Mutations in an antibody Fv modelled against a Methylophaga PepSY domain-containing protein

The starting design was an antibody Fv that lay across the strands of a PepSY domain-containing protein from Methylophaga, with its heavy chain also reaching a helix. All structures and effects described here were predicted, and none was measured.

Target sequence: MILFMPSLVVARELPDDIEQGTSVNNISLPLTEITAAELAHVETGGRVLSVHFEYFEEEPIFRVKVLHDNGMVKTYRIHRDNGQRM

Starting design: VH: QVQLVQSGAEVKKPGASVKVSCKASGYTSSYNPMNWVRQAPGQGLEWMGWILPYNGNTNYAQKVQGRVTMTADTSTSTAYMDLRSLRSDDTAVYYCARILGYYYGGKYTYTTVWGQGTTVTVSS VL: DIVMTQTPLSLSVTPGQPASISCKSSQSLVDDQGFTDLYWYLQKPGQPPQLLIYEADNRASGVPDRFSGSGSGTDFTLKISRVEAEDVGIYYCMQSSYLPFTFGQGTKVEIK

The two are predicted to dock like this:
Amino acid sequence: MILFMPSLVVARELPDDIEQGTSVNNISLPLTEITAAELAHVETGGRVLSVHFEYFEEEPIFRVKVLHDNGMVKTYRIHRDNGQRM
Amino acid sequence: QVQLVQSGAEVKKPGASVKVSCKASGYTSSYNPMNWVRQAPGQGLEWMGWILPYNGNTNYAQKVQGRVTMTADTSTSTAYMDLRSLRSDDTAVYYCARILGYYYGGKYTYTTVWGQGTTVTVSS
Amino acid sequence: DIVMTQTPLSLSVTPGQPASISCKSSQSLVDDQGFTDLYWYLQKPGQPPQLLIYEADNRASGVPDRFSGSGSGTDFTLKISRVEAEDVGIYYCMQSSYLPFTFGQGTKVEIK
Repeated sequence: MILFMPSLVVARELPDDIEQGTSVNNISLPLTEITAAELAHVETGGRVLSVHFEYFEEEPIFRVKVLHDNGMVKTYRIHRDNGQRM
Repeated sequence: QVQLVQSGAEVKKPGASVKVSCKASGYTSSYNPMNWVRQAPGQGLEWMGWILPYNGNTNYAQKVQGRVTMTADTSTSTAYMDLRSLRSDDTAVYYCARILGYYYGGKYTYTTVWGQGTTVTVSS
Repeated sequence: DIVMTQTPLSLSVTPGQPASISCKSSQSLVDDQGFTDLYWYLQKPGQPPQLLIYEADNRASGVPDRFSGSGSGTDFTLKISRVEAEDVGIYYCMQSSYLPFTFGQGTKVEIK
């Protein structure tokens, strides 16, 4: 596994009309653990604390825990195939 | 399977410092912080802080803020907790732990892992 | 800081009988995605804590099905359907919704 080192990349929002099987914020689809973490960091600005794959309501998602600057830990579901938060 | 192995017991005088090591073996995600938790004799668990190994960022509990430094050496998979200006009420078992859980084994499992604990005794 | 309050603090159980432990948080642990960052740990005598339940009601890997967690918001319960001798130890609830992470005071479970 590659050690994830979040870069000082400029944060970007996901495009409104994400096409399945292409890319989002210059991150290729479908997502992997590494690219799901990168997308979560870009979208939230927070520090990624964990990533794992699961099925939620029969959809392939990554569950990502993110530490925000206010000390809150929030969990996000990010769809593997289109990068949308559910 | 991931294991966390800590350095041995320490006896210290008030005013001294202690540095506890925690070596991870097996696969671990660098996204999962290394937490330090202590337990004074006969008392409950107290979270002291954590370090994110992938970038070195830390967060410390207020009670130990200013006296603790947590570091990680990713080349040796070892985390360290350095507690300075020791007082008698720092006498405790100190644990390193992956509290937030991580993915282990092929298809399914969510678990955490704790080191065996390091007893630090502060007495004159 | 979120205060976690366990009751009872001590519990003496006849082998084979059920046990129930309550944990109350000073504020809601449910995030806006519906996750509840409430954990249950068992610390057996002379051992580090080990995870029993994650996210309020999910058993961790290798945990027997006699253990179950329930609850939401601020009120949580750990149940042991039939207490066995190996279940002796101190049970802690923990929240990880906000830093600092905080534990309940612990519930000591003994066999009588």

Residues were numbered sequentially along each chain. The heavy chain gathered around target L49 and R47. The light chain formed salt bridges with target R63, K65 and K74, and its CDR-L3 paired backbone to backbone with target G71 and V73. Each mutant was made from, and compared with, the best design up to that point, called the working design.

The first mutant, heavy-chain L52->T, replaced a CDR-H2 leucine resting against target R47 and L49. It was predicted to be a weaker binder and was dropped. No reliable pose emerged, but the shorter, more polar threonine probably covered this patch less well.

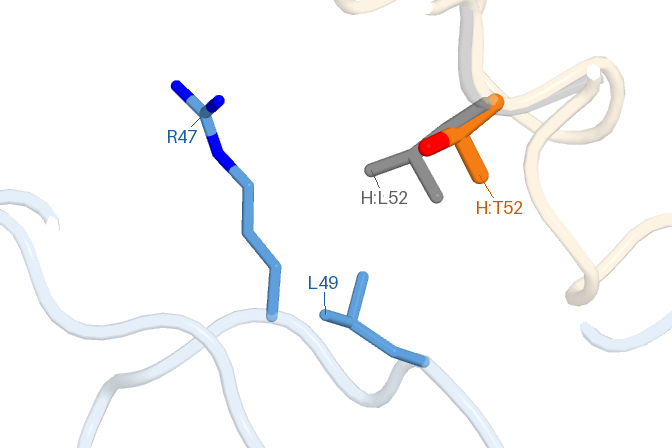
Heavy-chain L52->T overlaid on the earlier pose near target R47 and L49, with the old side chain gray, the new one orange and target residues blue. Throughout, dashed lines are the polar contacts of just the one model drawn; the text follows the consensus of the predictions, so the two can differ.

Light-chain S96->L altered a CDR-L3 serine that only grazed target V73. It pushed predicted binding upward and became the working design. The leucine was just as marginal a contact, but heavy-chain Y31 gained packing on target V48, and light-chain D31 and D32 on target K74. The benefit may have been indirect, through the seating of the loops.

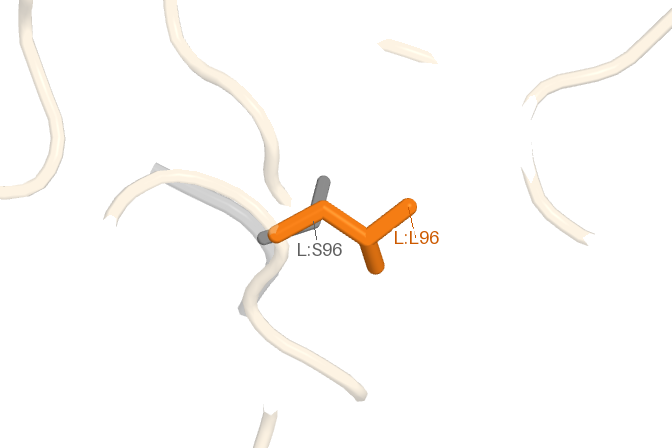
Light-chain S96->L, with no target residue close enough to be drawn.

Heavy-chain Y54->I + light-chain L99->I changed a tyrosine that brushed target R47 and a leucine that packed on target L67 while bonding to the G71 backbone. Predicted engagement was comparable, and the working design stayed. The backbone bond survived, but neither isoleucine packed steadily on the target, and light-chain Q33 left target T75. New packing between heavy-chain Y108 and target Y55 may have offset these losses.

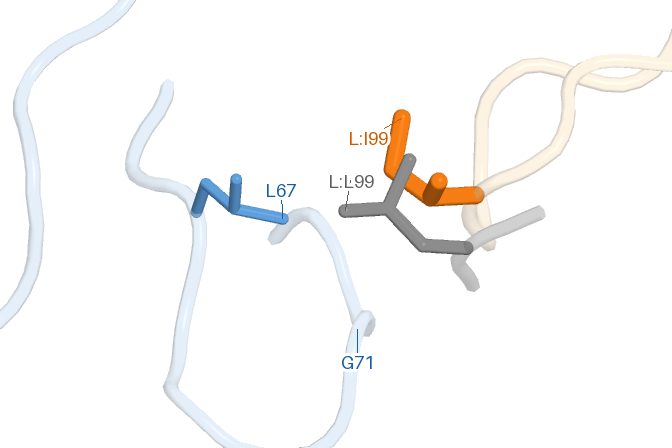
Light-chain L99->I with target L67 and G71.

Light-chain S97->D replaced the serine whose backbone paired with target V73. The mutation weakened predicted binding and was not kept. The pairing persisted, while light-chain D31 lost its packing on target K74. A charge beside the nonpolar target M72 and V73 may have been unfavorable.

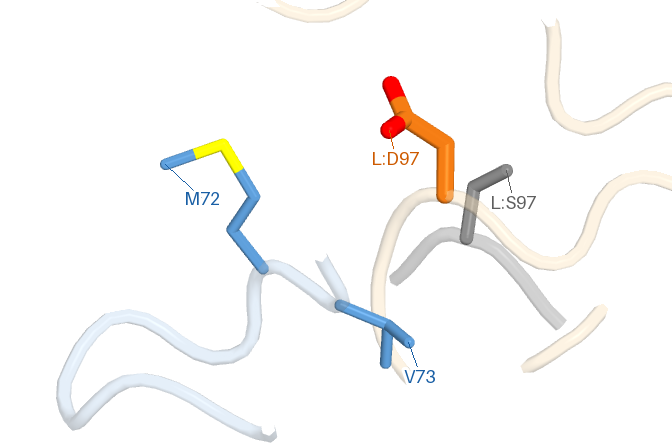
Light-chain S97->D with target M72 and V73.

Heavy-chain L100->S shortened a CDR-H3 leucine lying against target L49. Engagement was predicted to be impaired, and the leucine was retained. The mutant could not be placed with confidence, though a small polar residue would plausibly leave target L49 less well buried.

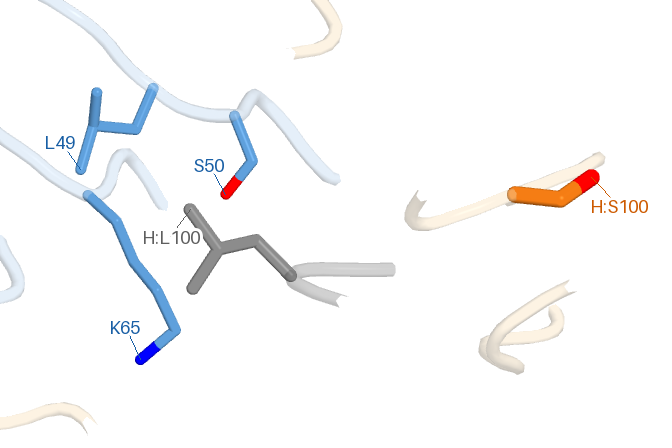
Heavy-chain L100->S overlaid on the earlier pose near target L49, S50 and K65.

Heavy-chain Y103->F + light-chain L99->Y removed the hydroxyl from a tyrosine that now had no stable target contact, and enlarged the leucine at target L67 and G71. The pair amounted to a large downgrade in predicted binding and was discarded. The pose was uncertain, and the two effects could not be separated.

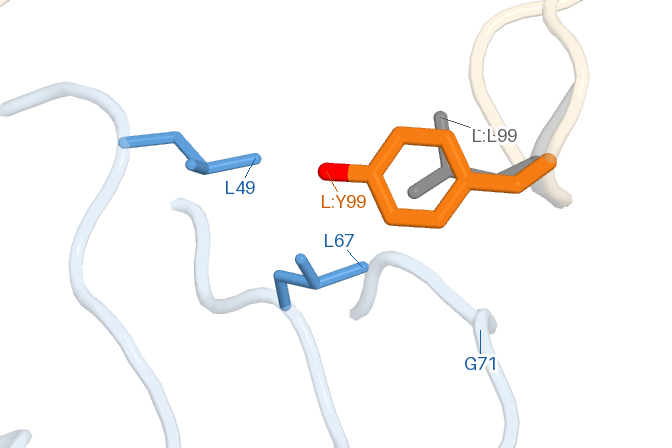
Light-chain L99->Y overlaid on the earlier pose near target L49, L67 and G71.

Light-chain Y54->Q changed a framework tyrosine with no consistent hold on the target. This mutant was computed to be a weaker binder and was set aside. It gave no dependable pose, and the contacts did not explain the loss.

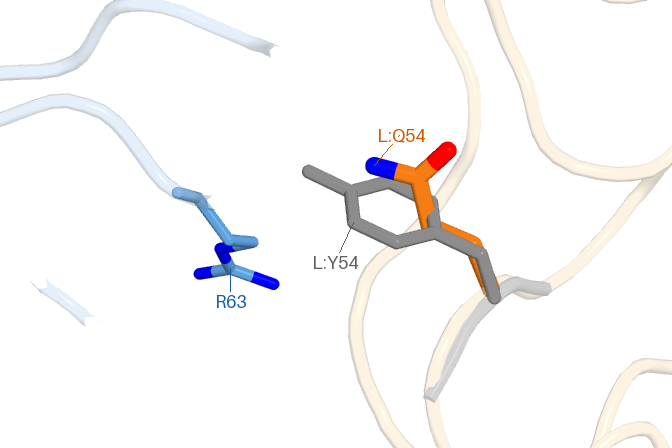
Light-chain Y54->Q overlaid on the earlier pose near target R63.

Heavy-chain Y31->H + light-chain L99->Y replaced the CDR-H1 tyrosine packed on target A37 and V48, together with the leucine at target L67. The combination drove predicted binding sharply downward and was dropped, with no trustworthy pose. Both mutants containing light-chain Y99 fared badly, suggesting that the ring crowded this site, although it was never tested alone. Histidine may also have suited the nonpolar target A37 and V48 less well.

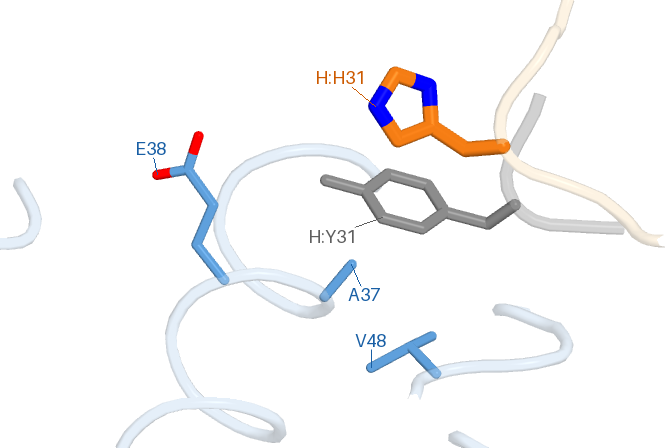
Heavy-chain Y31->H overlaid on the earlier pose near target A37, E38 and V48.

Light-chain Y39->F removed the hydroxyl from a CDR-L1 tyrosine in light contact with target K65. Predicted engagement was greatly reduced, so the tyrosine stayed. The mutant had no well-defined pose. The hydroxyl may have given the lysine a polar neighbor, but so faint a contact hardly explained the size of the effect.

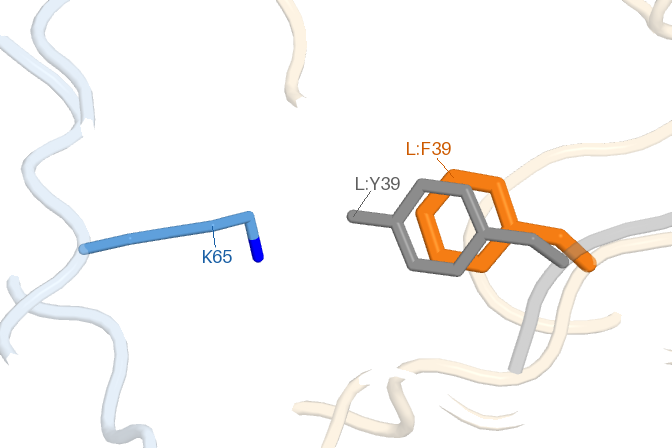
Light-chain Y39->F with target K65.

Light-chain D31->F replaced a CDR-L1 aspartate that lay against target K74 and hydrogen-bonded to the T75 backbone. It greatly weakened predicted binding and was rejected. No reliable pose was found. Phenylalanine could neither make that bond nor complement the lysine's charge, and its bulk may have added to the cost.

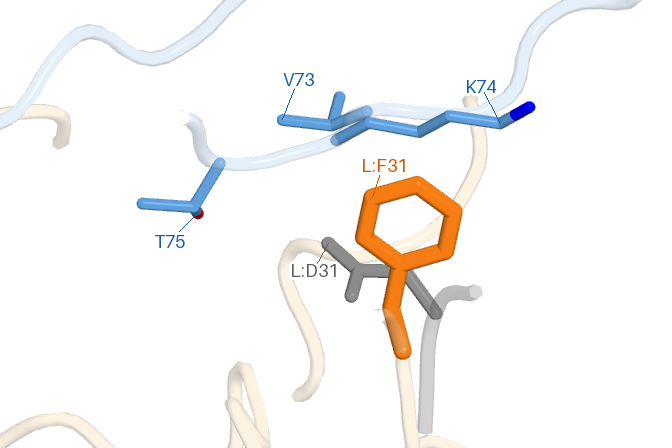
Light-chain D31->F overlaid on the earlier pose near target V73, K74 and T75.

Heavy-chain Y103->R put a positive charge at the CDR-H3 position whose tyrosine lacked a lasting target contact. Engagement was expected to be severely impaired, and the mutation was not kept. The pose was unresolved, and the contacts offered no explanation.

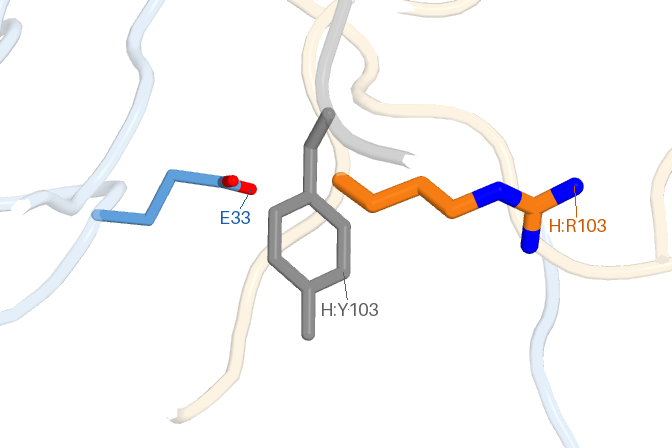
Heavy-chain Y103->R with target E33.

Heavy-chain N57->D + Y108->N changed an asparagine resting on target R47 and a tyrosine resting on target F53. The pair was a predicted upgrade and became the working design. The aspartate formed a salt bridge with target R47, whereas the new asparagine had no firm contact and light-chain Q33 lost its packing on target T75. Charge pairing was a plausible source of the gain, though neither mutation was isolated.

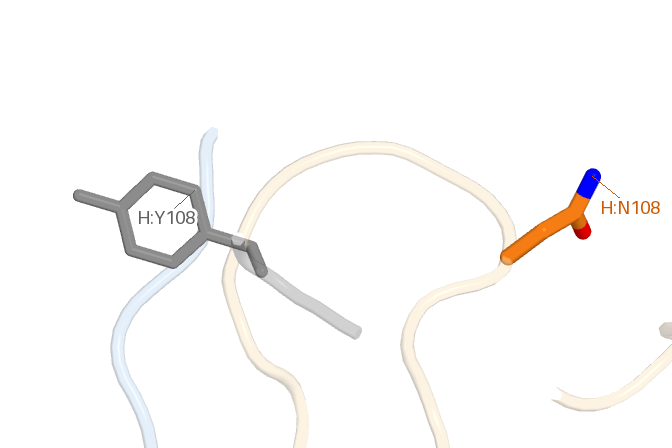
Heavy-chain Y108->N, with the old binder overlaid on the new pose and no target residue close enough to be drawn.

Light-chain Q33->F + F101->I altered residues packed on target Y76 and V73, respectively. The mutant was modelled as a roughly equivalent binder and was not adopted. The pose shifted, with the new phenylalanine still on target Y76 and the isoleucine no longer holding V73. Heavy-chain D57 gained packing on target R47, while heavy-chain W50 lost target L67 and light-chain D31 lost target K74. These changes apparently balanced out.

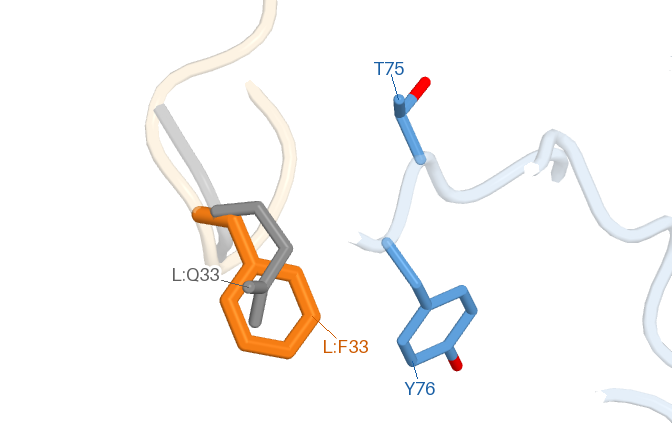
Light-chain Q33->F near target T75 and Y76, with the old binder overlaid on the new pose.

Light-chain D31->G removed the side chain that engaged target K74 and the T75 backbone. It moved predicted binding downward, and the aspartate remained. Glycine made no stable contact. Since both a large and a minimal replacement lost ground, the carboxylate itself probably mattered.

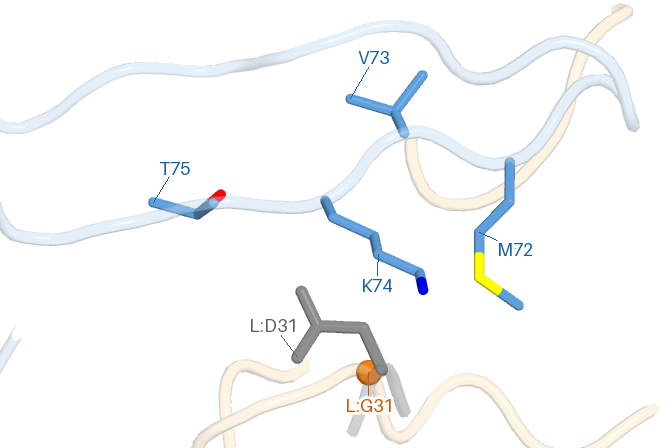
Light-chain D31->G with target M72, V73, K74 and T75.

Heavy-chain N32->S shortened a CDR-H1 residue that just reached target L49. Predicted engagement was comparable, and the working design was unchanged. Serine made the same glancing contact, so either small polar residue appeared to fit.

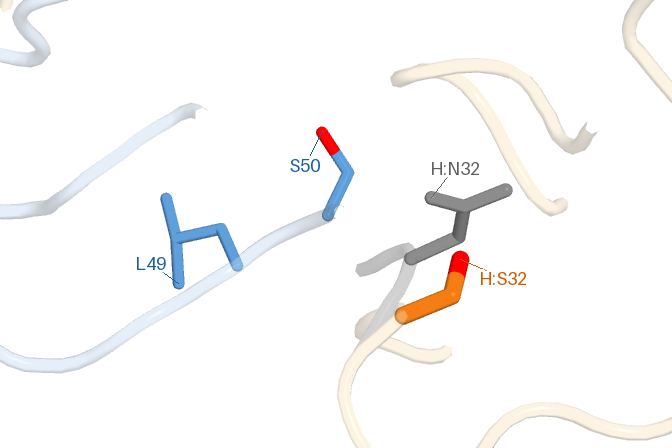
Heavy-chain N32->S with target L49 and S50.

Heavy-chain I99->E introduced an acid in place of a CDR-H3 isoleucine that did not consistently touch the target. It strengthened predicted binding and was carried forward. The glutamate hydrogen-bonded to target S50 and H52, and the pose shifted. Heavy-chain Y103 now packed on target F53 and Y55, and heavy-chain Y110 on target H52, while heavy-chain L100 left target L49. The glutamate probably anchored the loop by supplying polar partners that isoleucine could not.

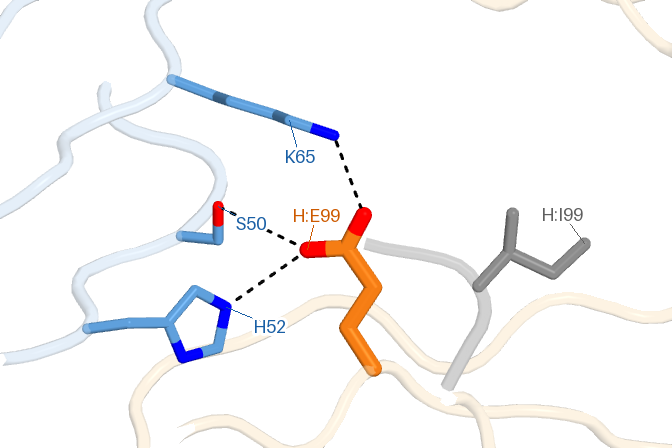
Heavy-chain I99->E near target S50, H52 and K65, with the old binder overlaid on the new pose.

Light-chain D37->L + L99->M replaced the aspartate salt-bridged to target K65 and the leucine at target L67 and G71. Engagement was predicted to be enhanced, and both mutations were kept. The new leucine packed on target K65 and V73, and methionine preserved the L67 packing and G71 backbone bond. Heavy-chain Y27 gained a hydrogen bond to target E33, and heavy-chain N32 packed on target S50. Light-chain Y39 lost a hydrogen bond to target K65, and light-chain F101 left target V73. Heavy-chain E99 was salt-bridged to target K65 in this design, which may have made the aspartate dispensable, but neither mutation could be credited alone.

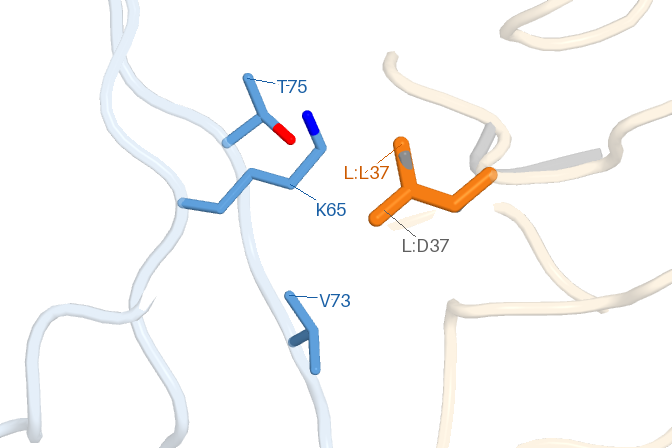
Light-chain D37->L with target K65, V73 and T75.

This last mutant was the best design overall, with a confidently modelled interface and far stronger predicted binding than the start. It carried heavy-chain N57->D + I99->E + Y108->N and light-chain D37->L + S96->L + L99->M.

Final design: VH: QVQLVQSGAEVKKPGASVKVSCKASGYTSSYNPMNWVRQAPGQGLEWMGWILPYNGDTNYAQKVQGRVTMTADTSTSTAYMDLRSLRSDDTAVYYCARELGYYYGGKNTYTTVWGQGTTVTVSS VL: DIVMTQTPLSLSVTPGQPASISCKSSQSLVDDQGFTLLYWYLQKPGQPPQLLIYEADNRASGVPDRFSGSGSGTDFTLKISRVEAEDVGIYYCMQLSYMPFTFGQGTKVEIK

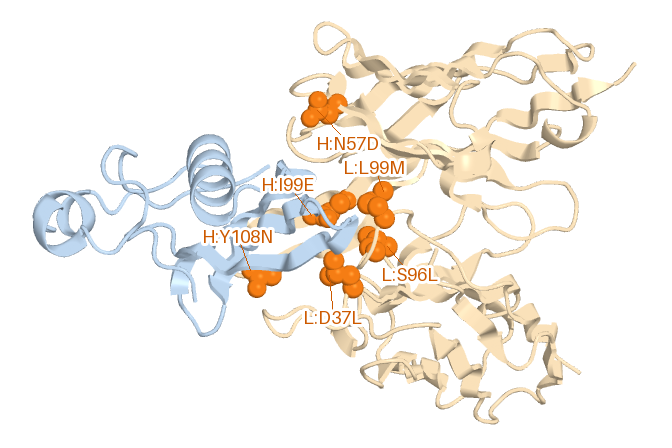
The whole final complex, with the target pale blue, the binder pale orange and side chains that differ from the start as orange spheres.

Overall, the predictions favored well-placed acids facing the target's basic and polar residues: heavy-chain D57 at target R47, heavy-chain E99 at target S50, H52 and K65, light-chain D31 and D32 at target K74, and light-chain E55 at target R63. Between these they favored nonpolar cover, with heavy-chain Y31 at target A37 and V48, heavy-chain W50 at target L49, and heavy-chain Y103 at target F53 and Y55. Light-chain L37 suited target K65 and V73 with the glutamate present, and a medium-sized nonpolar residue at light-chain 99 suited target L67. The CDR-L3 backbone pairing with target G71 and V73 carried through to the final design, and leucine was preferred to serine at light-chain 96.

The predictions disfavored small polar replacements for heavy-chain L52 and L100, loss of light-chain D31, aspartate at light-chain 97 and, less certainly, tyrosine at light-chain 99. They also favored keeping light-chain Y39, light-chain Y54 and heavy-chain Y103, whose replacement was costly even when they made little or no contact with the target.